Reading a minibinder's interface with an elongation factor domain

The starting design is a 69-residue minibinder that lays a helix and a three-stranded sheet against its target, an elongation factor EFG domain-containing protein from Ecdysozoa. All structures and binding effects described here are predicted by computer, and none is measured in a laboratory.

The target sequence is: MGKWQVLEPIMNVEVSCPSEYQGELIGQVSRRNGVLISTDDSNNWFTINAEVPLNDMFGFATELRSSTQGKGDYTMEYCRYSPARADLTQHLIEQYNQQLEANRLMKKKNK

The starting binder is: SEEEEEEAKEIVRRAQRIMDALESALEYAKRNGLKAKDGIYYIRIGIFLSIIILSADKEKFSTVILKPN

The two are predicted to dock like this:
Amino acid sequence: MGKWQVLEPIMNVEVSCPSEYQGELIGQVSRRNGVLISTDDSNNWFTINAEVPLNDMFGFATELRSSTQGKGDYTMEYCRYSPARADLTQHLIEQYNQQLEANRLMKKKNK
Amino acid sequence: SEEEEEEAKEIVRRAQRIMDALESALEYAKRNGLKAKDGIYYIRIGIFLSIIILSADKEKFSTVILKPN
């Protein structure tokens, strides 16, 4: 008998901007549950390397551009999975069940 | 295992592409006064099943990955 492990992806995120915006970057990464690995501030350019759950990265590109007047940029790549946070697990299971019922009622067969 | 790690990378890569596309679509809808729709997506690769949920009015993307024990 198998039980399911519920996991969420953790991403390695590298964010940079002109140094005058470093407060905005630090705040945004912190609010998104990021764990700071390192920072660098050289040549008036500030860079954060952080680990951030993928689930907390939605809207980051838009927020970064807005708060840095279009000058901030970032990349991210898979780092690992971790057990999904309990509140995330509960909400996603509930949403999944609601959508499954809605799809059943609509009788969709598409990909 | 190495196969599991490659499968995990591929699921995450697909989830990232979906996230980027949905964020772009939501941004486009907001700028043009259109209403974006909620969505739920399923991806299966090997032993993993990924469930991806977009709540457009809350501007929230959520994904979990189910792995058998």
């Amino acid at each position: 008998m198998g039980k399911w492990q519920v996991l969420e992806p953790i991403m390695n995120v590298e964010v940079s901007c002109p140094s005058e915006y470093q407060g905005e970057l630090i705040g945004q990464v912190s609010r998104r549950n990021g764990v700071l690995i390192s920072t660098d501030d050289s040549n008036n350019w500030f860079t954060i390397n952080a680990e951030v759950p993928l689930n907390d990265m939605f809207g980051f590109a838009t927020e970064l551009r807005s708060s840095t007047q279009g000058k901030g940029d970032y990349t991210m790549e898979y780092c690992r999975y971790s057990p999904a946070r309990a509140d995330l697990t509960q909400h996603l299971i509930e949403q999944y069940n609601q959508q499954l019922e809605a799809n059943r009622l609509m009788k969709k067969k598409n990909k | 295992s190495e196969e599991e790690e490659e499968e995990a990378k591929e699921i995450v890569r697909r989830a990232q592409r979906i996230m980027d596309a949905l964020e772009s679509a939501l941004e486009y809808a907001k700028r043009n006064g259109l209403k974006a729709k909620d969505g739920i997506y399923y991806i299966r690769i090997g032993i993993f099943l990924s469930i991806i949920i977009l709540s457009a009015d809350k501007e929230k993307f959520s994904t979990v990955i189910l792995k058998p024990n």

The binder's helix runs from target Y78 and Y81 across M11 and L54 to F58. Its third strand pairs with the target's backbone at Q5 and L7, while its other strands meet the target helix bearing L92 and Y96. Each trial mutates the binder and is compared with the working design, the best so far.

Binder I40 rests against target Q99, and I53 against target L92 and Q95. What does I40L+I53S do? Predicted binding is much weaker, with no reliable placement on the target. The starting contacts do not explain so large a loss.

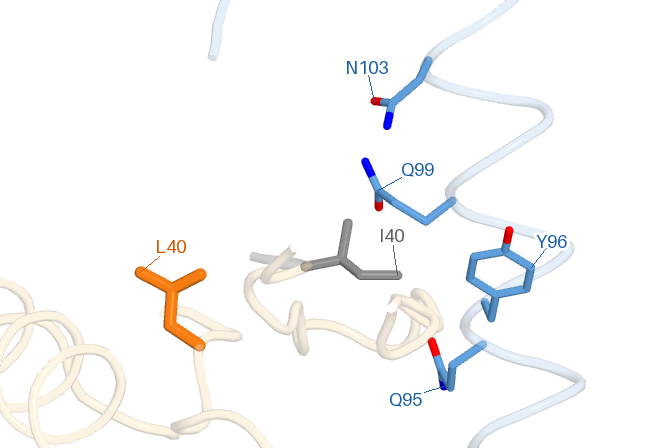
I40L near target Q95, Y96 and Q99, with the old side chain gray, the new one orange and target residues blue. The close-ups each come from a single predicted structure, whose polar contacts are dashed; some don't hold up in repeat predictions, and the text doesn't count them.

How does K9R+I53S+S62T fare? Binder K9 lies against target Y78, I53 meets L92 and Q95, and S62 grazes N55 and L88. Predicted binding is stronger, and this becomes the working design. R9 keeps target Y78, S53 retains only L92, and binder T62 now meets L92 too. Binder V64 trades target L92 for T89, and L66 gains I93. Threonine suits strands and adds a methyl group for packing, which may help, though no mutation is isolated.

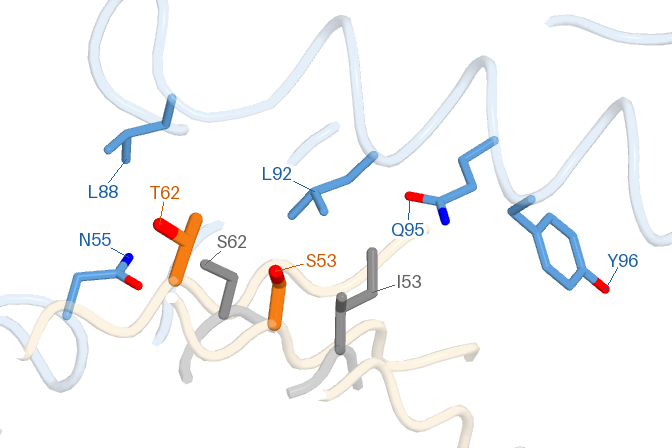
S62T and I53S near target N55, L88, L92 and Q95.

Binder L22 and Y41 have no lasting target contact, and K60 only brushes target F58. What follows from L22Y+Y41I+K60R? The variant is far inferior by the score and has no dependable pose. Interface contacts offer little explanation, but positions 22 and 41 may support the binder's own fold.

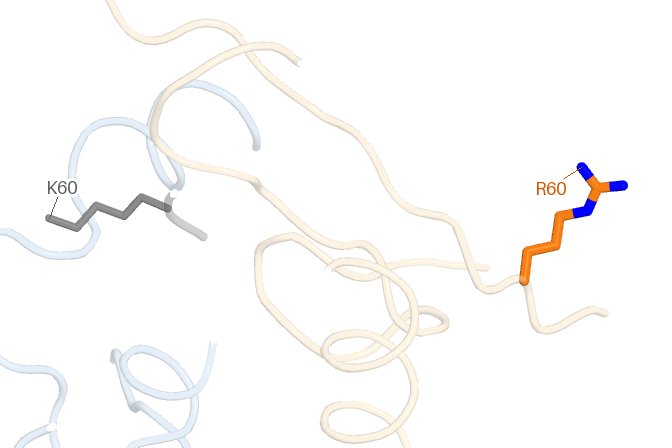
K60R, with no target residue close enough to draw.

What about I40W+K67S, where binder I40 now touches target Q95 and K67 both touches Q5 and pairs with its backbone? Predicted binding is much weaker, and the docking is uncertain. Tryptophan may be too bulky, or serine too short to lie along target Q5.

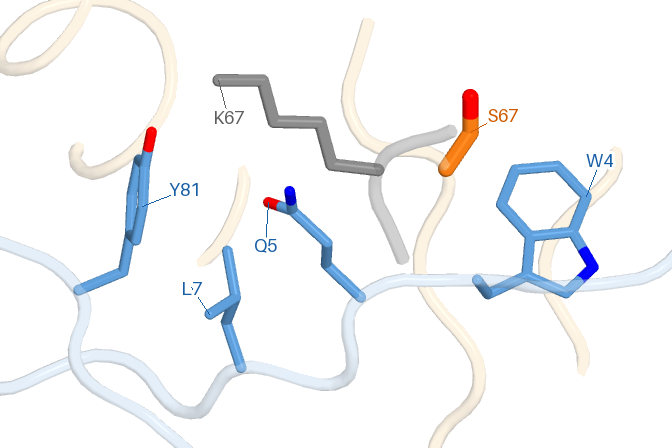
K67S near target W4, Q5, L7 and Y81.

Binder E23 touches target F58 and hydrogen-bonds to G59 and T62, and E27 also bonds to target T62. Binder T63 meets target P9 and L54, with a backbone bond to N55. How does E23D+E27K+T63Q compare? It is far inferior by the score, without a settled pose. Shortening one glutamate and reversing the other's charge could break that polar network, and glutamine may fit poorly at 63.

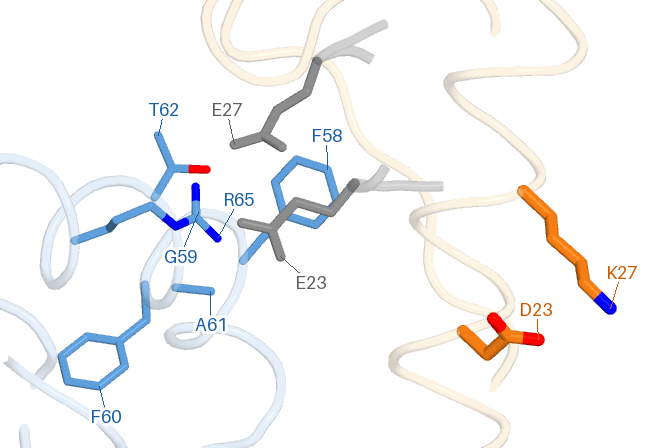
E23D and E27K near target F58, G59 and T62.

Y42E+R44G+T63A changes binder Y42, which lies against target Y96, R44, which has no regular partner, and T63, beside target P9, L54 and N55. Which way does it go? Predicted binding is far weaker, and no clear pose emerges. Glycine and alanine favor strands less than the residues they replace, so the sheet may loosen.

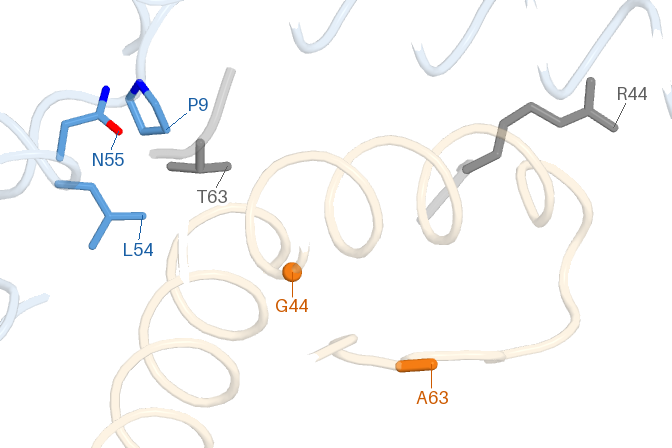
T63A and R44G, with target P9, L54 and N55.

Binder K60 skims target F58, while I65 pairs with the backbone of target L7 and touches P9. What comes of K60R+I65L? Both swaps are conservative, yet predicted binding is much weaker and the placement unreliable. Leucine lacks isoleucine's branch beside the backbone, which may help hold the paired strand extended.

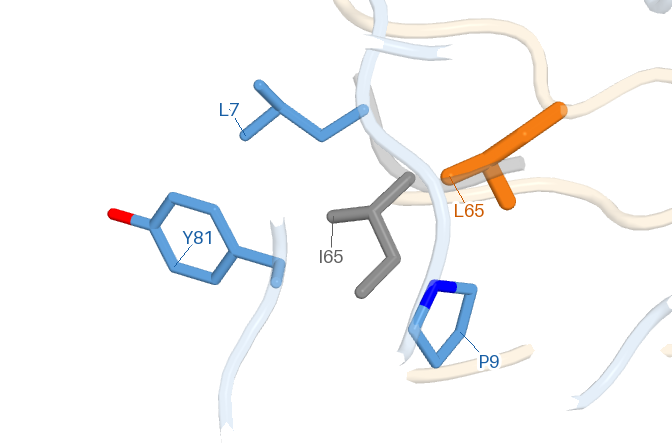
I65L near target L7, P9 and Y81.

And I65V+L66F, which alters that same isoleucine along with binder L66, nestled against target W4, V6 and I93? This is far inferior by the score, with an uncertain pose. Valine keeps the branch but may leave a gap by target P9, and phenylalanine may crowd the leucine's site.

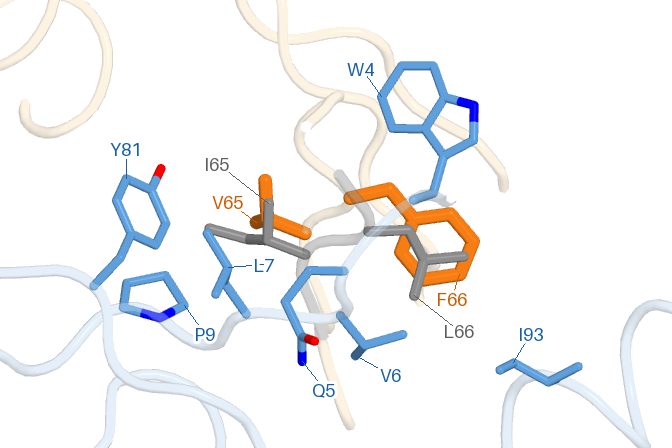
I65V and L66F near target W4, V6, P9 and I93.

Binder I51 sits against target L92 and Y96, and I65 beside target L7 and P9. What does I51R+I65V bring? Much weaker predicted binding, with no trustworthy docking. Burying arginine's charge in a hydrophobic patch is probably costly, although the valine could also be responsible.

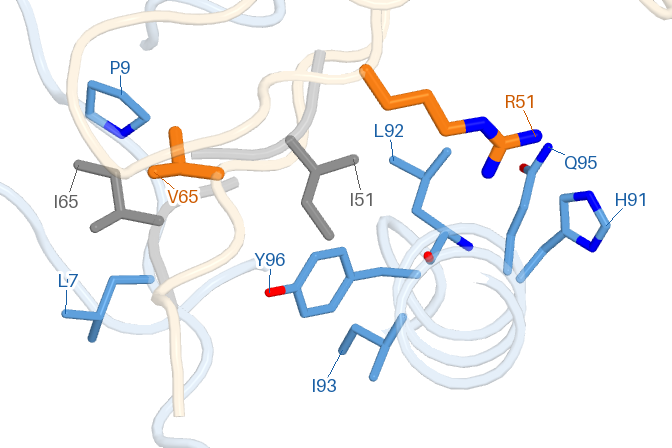
I65V and I51R near target L7, P9, L92 and Y96.

How does the interface take I51Y+T62F+K67L? Binder I51 touches target L92 and Y96, binder T62 also touches L92, and K67 runs along target Q5. The variant is far inferior by the score and finds no convincing position. Two new aromatic rings may overfill the space around target L92.

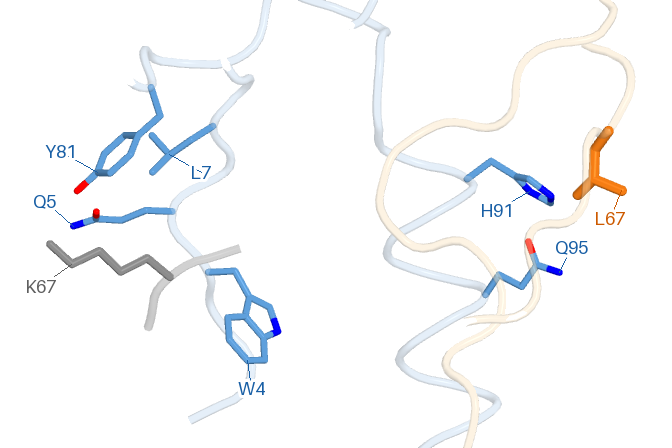
K67L near target W4, Q5, L7 and Y81.

Binder L22 makes no consistent target contact, whereas L66 meets target W4, V6 and I93. What is the effect of L22F+L66Q? Predicted binding is much weaker, leaving the pose in doubt. A polar amide probably suits that greasy site poorly, and phenylalanine might disturb the binder's fold.

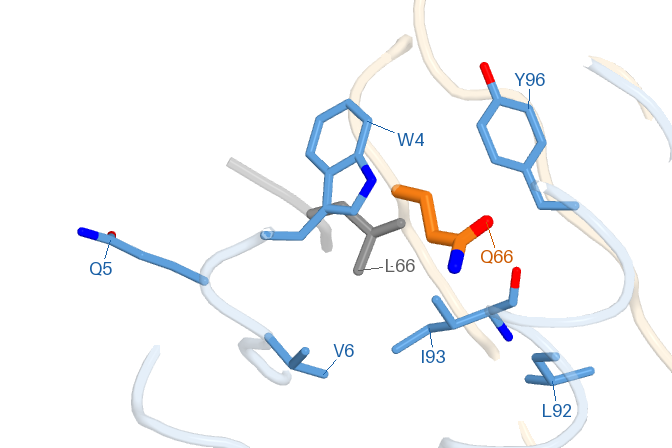
L66Q near target W4, V6 and I93.

Binder Q16 touches target M76, and Y42 touches target Y96. Where does Q16V+Y42E lead? To stronger predicted binding and a new working design. V16 reaches target L54 as well as M76, plausibly because a nonpolar side chain suits them. E42 stays against target Y96 and adds a hydrogen bond to it, while binder S53 leaves L92 to bond with Q95. Either mutation could supply the gain, and Y42E now looks less likely to explain the earlier loss alongside R44G+T63A.

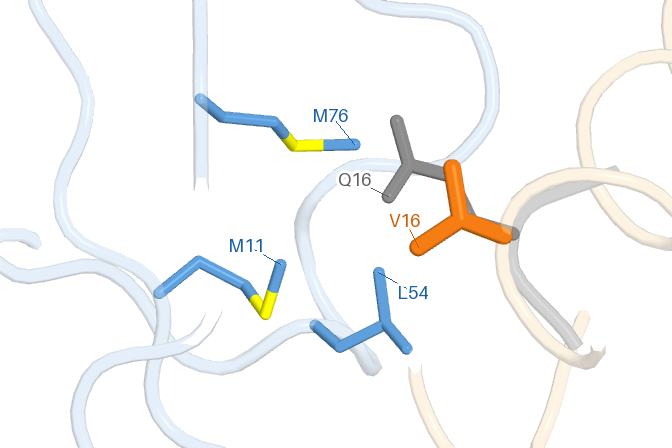
Q16V near target M11, L54 and M76.

Binder I40 now leans on target Y96, and I45 has no stable target partner. What happens with I40L+I45L? The variant is superior by the score and becomes the working design. L40 shifts to target Q95 and Q99, while L45 still lacks a partner. Binder A8, L49 and K67 gain target Y78, Y96 and L7 respectively, suggesting a subtly better seating. I40L also featured in the first trial, so its effect seems to depend on the surrounding sequence.

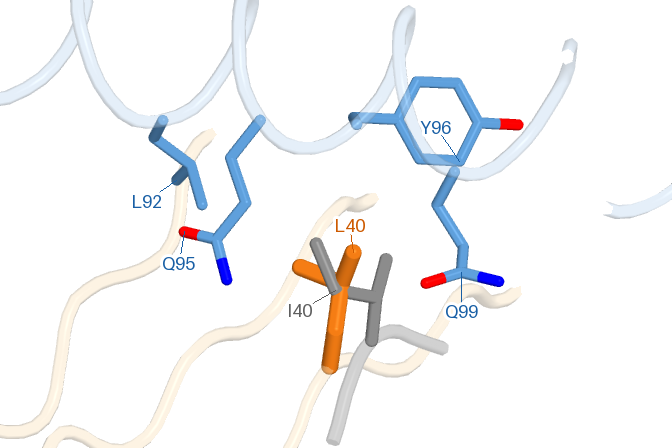
I40L near target L92, Q95, Y96 and Q99.

What does T63G+I65L do, given that binder T63 meets target P9, L54 and N55, and I65 meets target L7 and P9? Predicted binding is far weaker, with no secure pose. Both mutations remove branching beside the backbone, which may unsettle the strand and its fit around target P9.

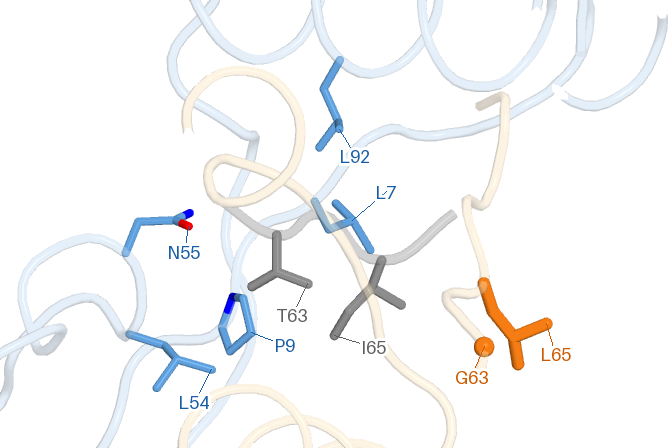
I65L and T63G near target L7, P9, L54 and N55.

Binder R13 has no persistent target contact, and L49 lies against target Y96. How does R13H+L49F measure up? Predicted binding is about the same, so the working design stands. H13 grazes target Y78 and F49 keeps Y96, while binder L40 loses Q95. Position 49 apparently has room for a ring.

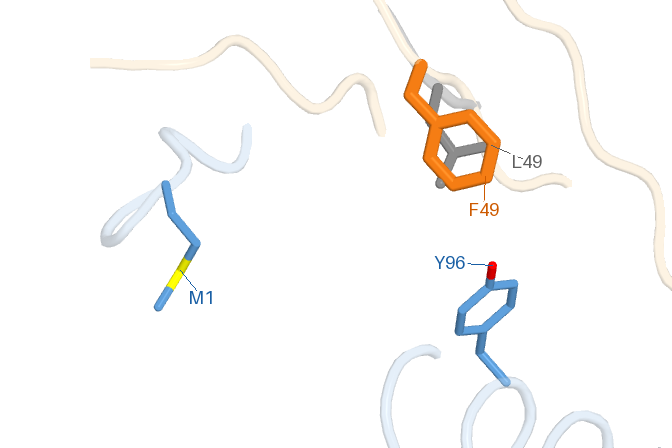
L49F near target M1 and Y96.

What of A15M+D20E+K60R, where binder A15 brushes target L54, D20 has no fixed partner and K60 skims target L88? The variant is roughly level by the score and is not kept. M15 reaches target P9 and L54, but binder T63 loses P9, perhaps cancelling the benefit. E20 and R60 make no lasting contact. K60R is tolerated here, which casts suspicion on its companions in earlier trials.

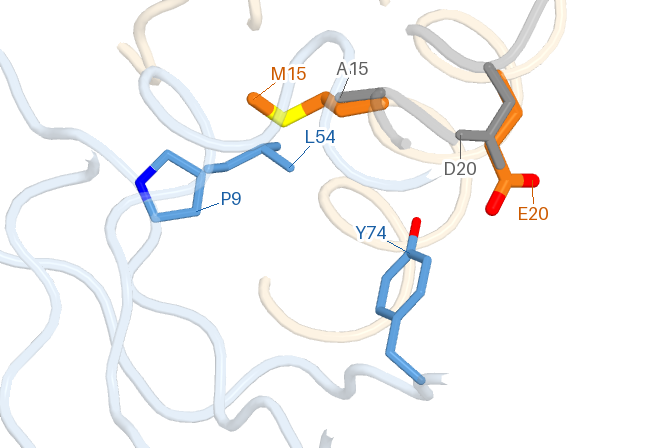
A15M and D20E near target P9, L54 and Y74.

Binder A15 lightly touches target L54, and E23 hydrogen-bonds to target G59 and T62 beside F58. What results from A15I+E23K? Predicted binding is much weaker, and the pose is unresolved. Lysine cannot accept hydrogen bonds as glutamate does, a likely cause, though isoleucine may also crowd the interface.

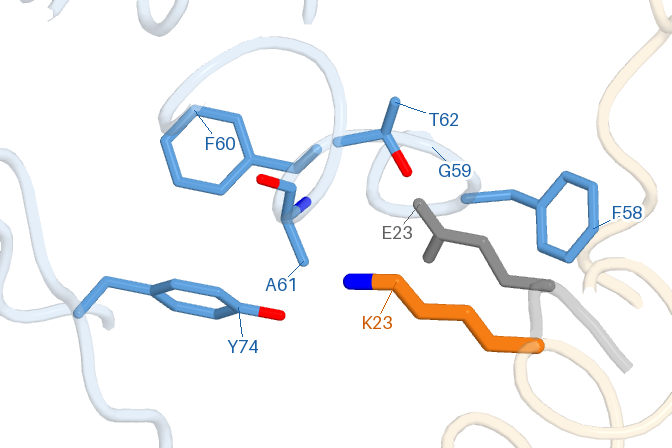
E23K near target F58, G59 and T62.

Binder L26 rests on target F58, while K67 pairs with target Q5, touches L7 and hydrogen-bonds to Y81. How does L26E+K67Q turn out? It is far inferior by the score, lacking a reliable placement. Glutamate is probably a poor cover for a phenyl ring, and glutamine may not match lysine's reach.

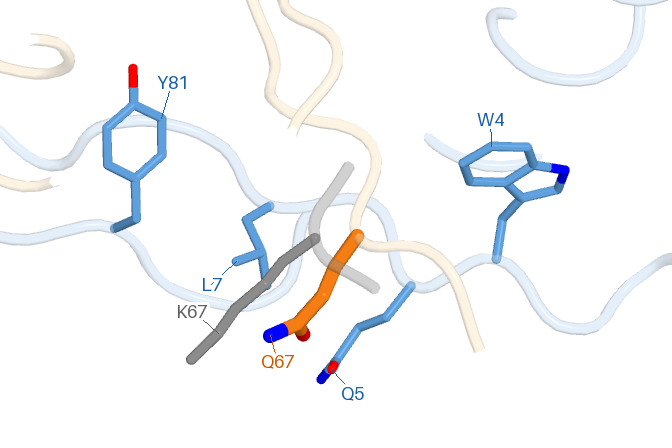
K67Q near target W4, Q5, L7 and Y81.

And R9K+T63P, with binder R9 against target Y78 and T63 against target P9 and L54, its backbone bonded to N55? Predicted binding is far weaker, with no credible pose. Lysine restores the starting residue, so proline is the likelier cause, since it lacks a backbone NH and distorts strands.

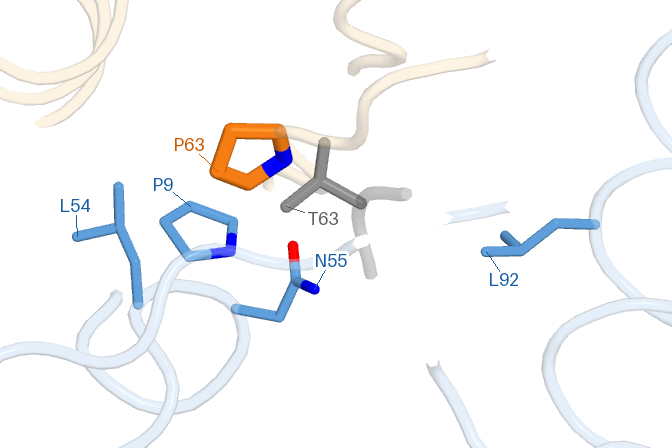
T63P near target P9, L54 and N55.

The best design overall carries K9R+Q16V+I40L+Y42E+I45L+I53S+S62T. Its predicted binding is much stronger than the start's, and its interface is modelled with confidence.

Its sequence is: SEEEEEEAREIVRRAVRIMDALESALEYAKRNGLKAKDGLYEIRLGIFLSIISLSADKEKFTTVILKPN

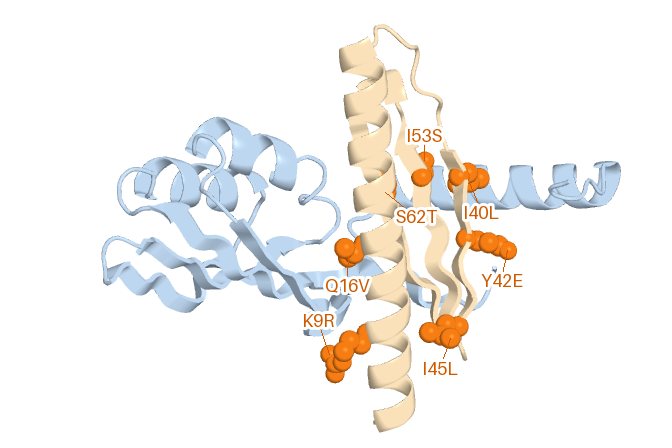
The final complex, with the target pale blue, the binder pale orange and side chains that differ from the start as orange spheres.

The predictions favor a binder strand that pairs with target Q5 and L7, keeping T63 and I65 beside target P9, aliphatic V64 and L66 against V6, and a long lysine at 67. On the binder's helix, they favor nonpolar V12, V16, M19 and L26 across the target surface from M11 to F58, with a glutamate at 23 bonding to target G59 and T62. Around target L92, Y96 and Q99, they favor modest side chains such as binder L40, I51 and T62, with E42 as a hydrogen-bond partner for Y96.

They disfavor variants that put charged or polar groups on the hydrophobic contacts at binder 26, 51 and 66, bulky rings at 22, 40, 51, 62 or 66, or substitutes at 23, 63, 65 and 67. Because every trial combines mutations, these preferences are inferences rather than verdicts on single residues.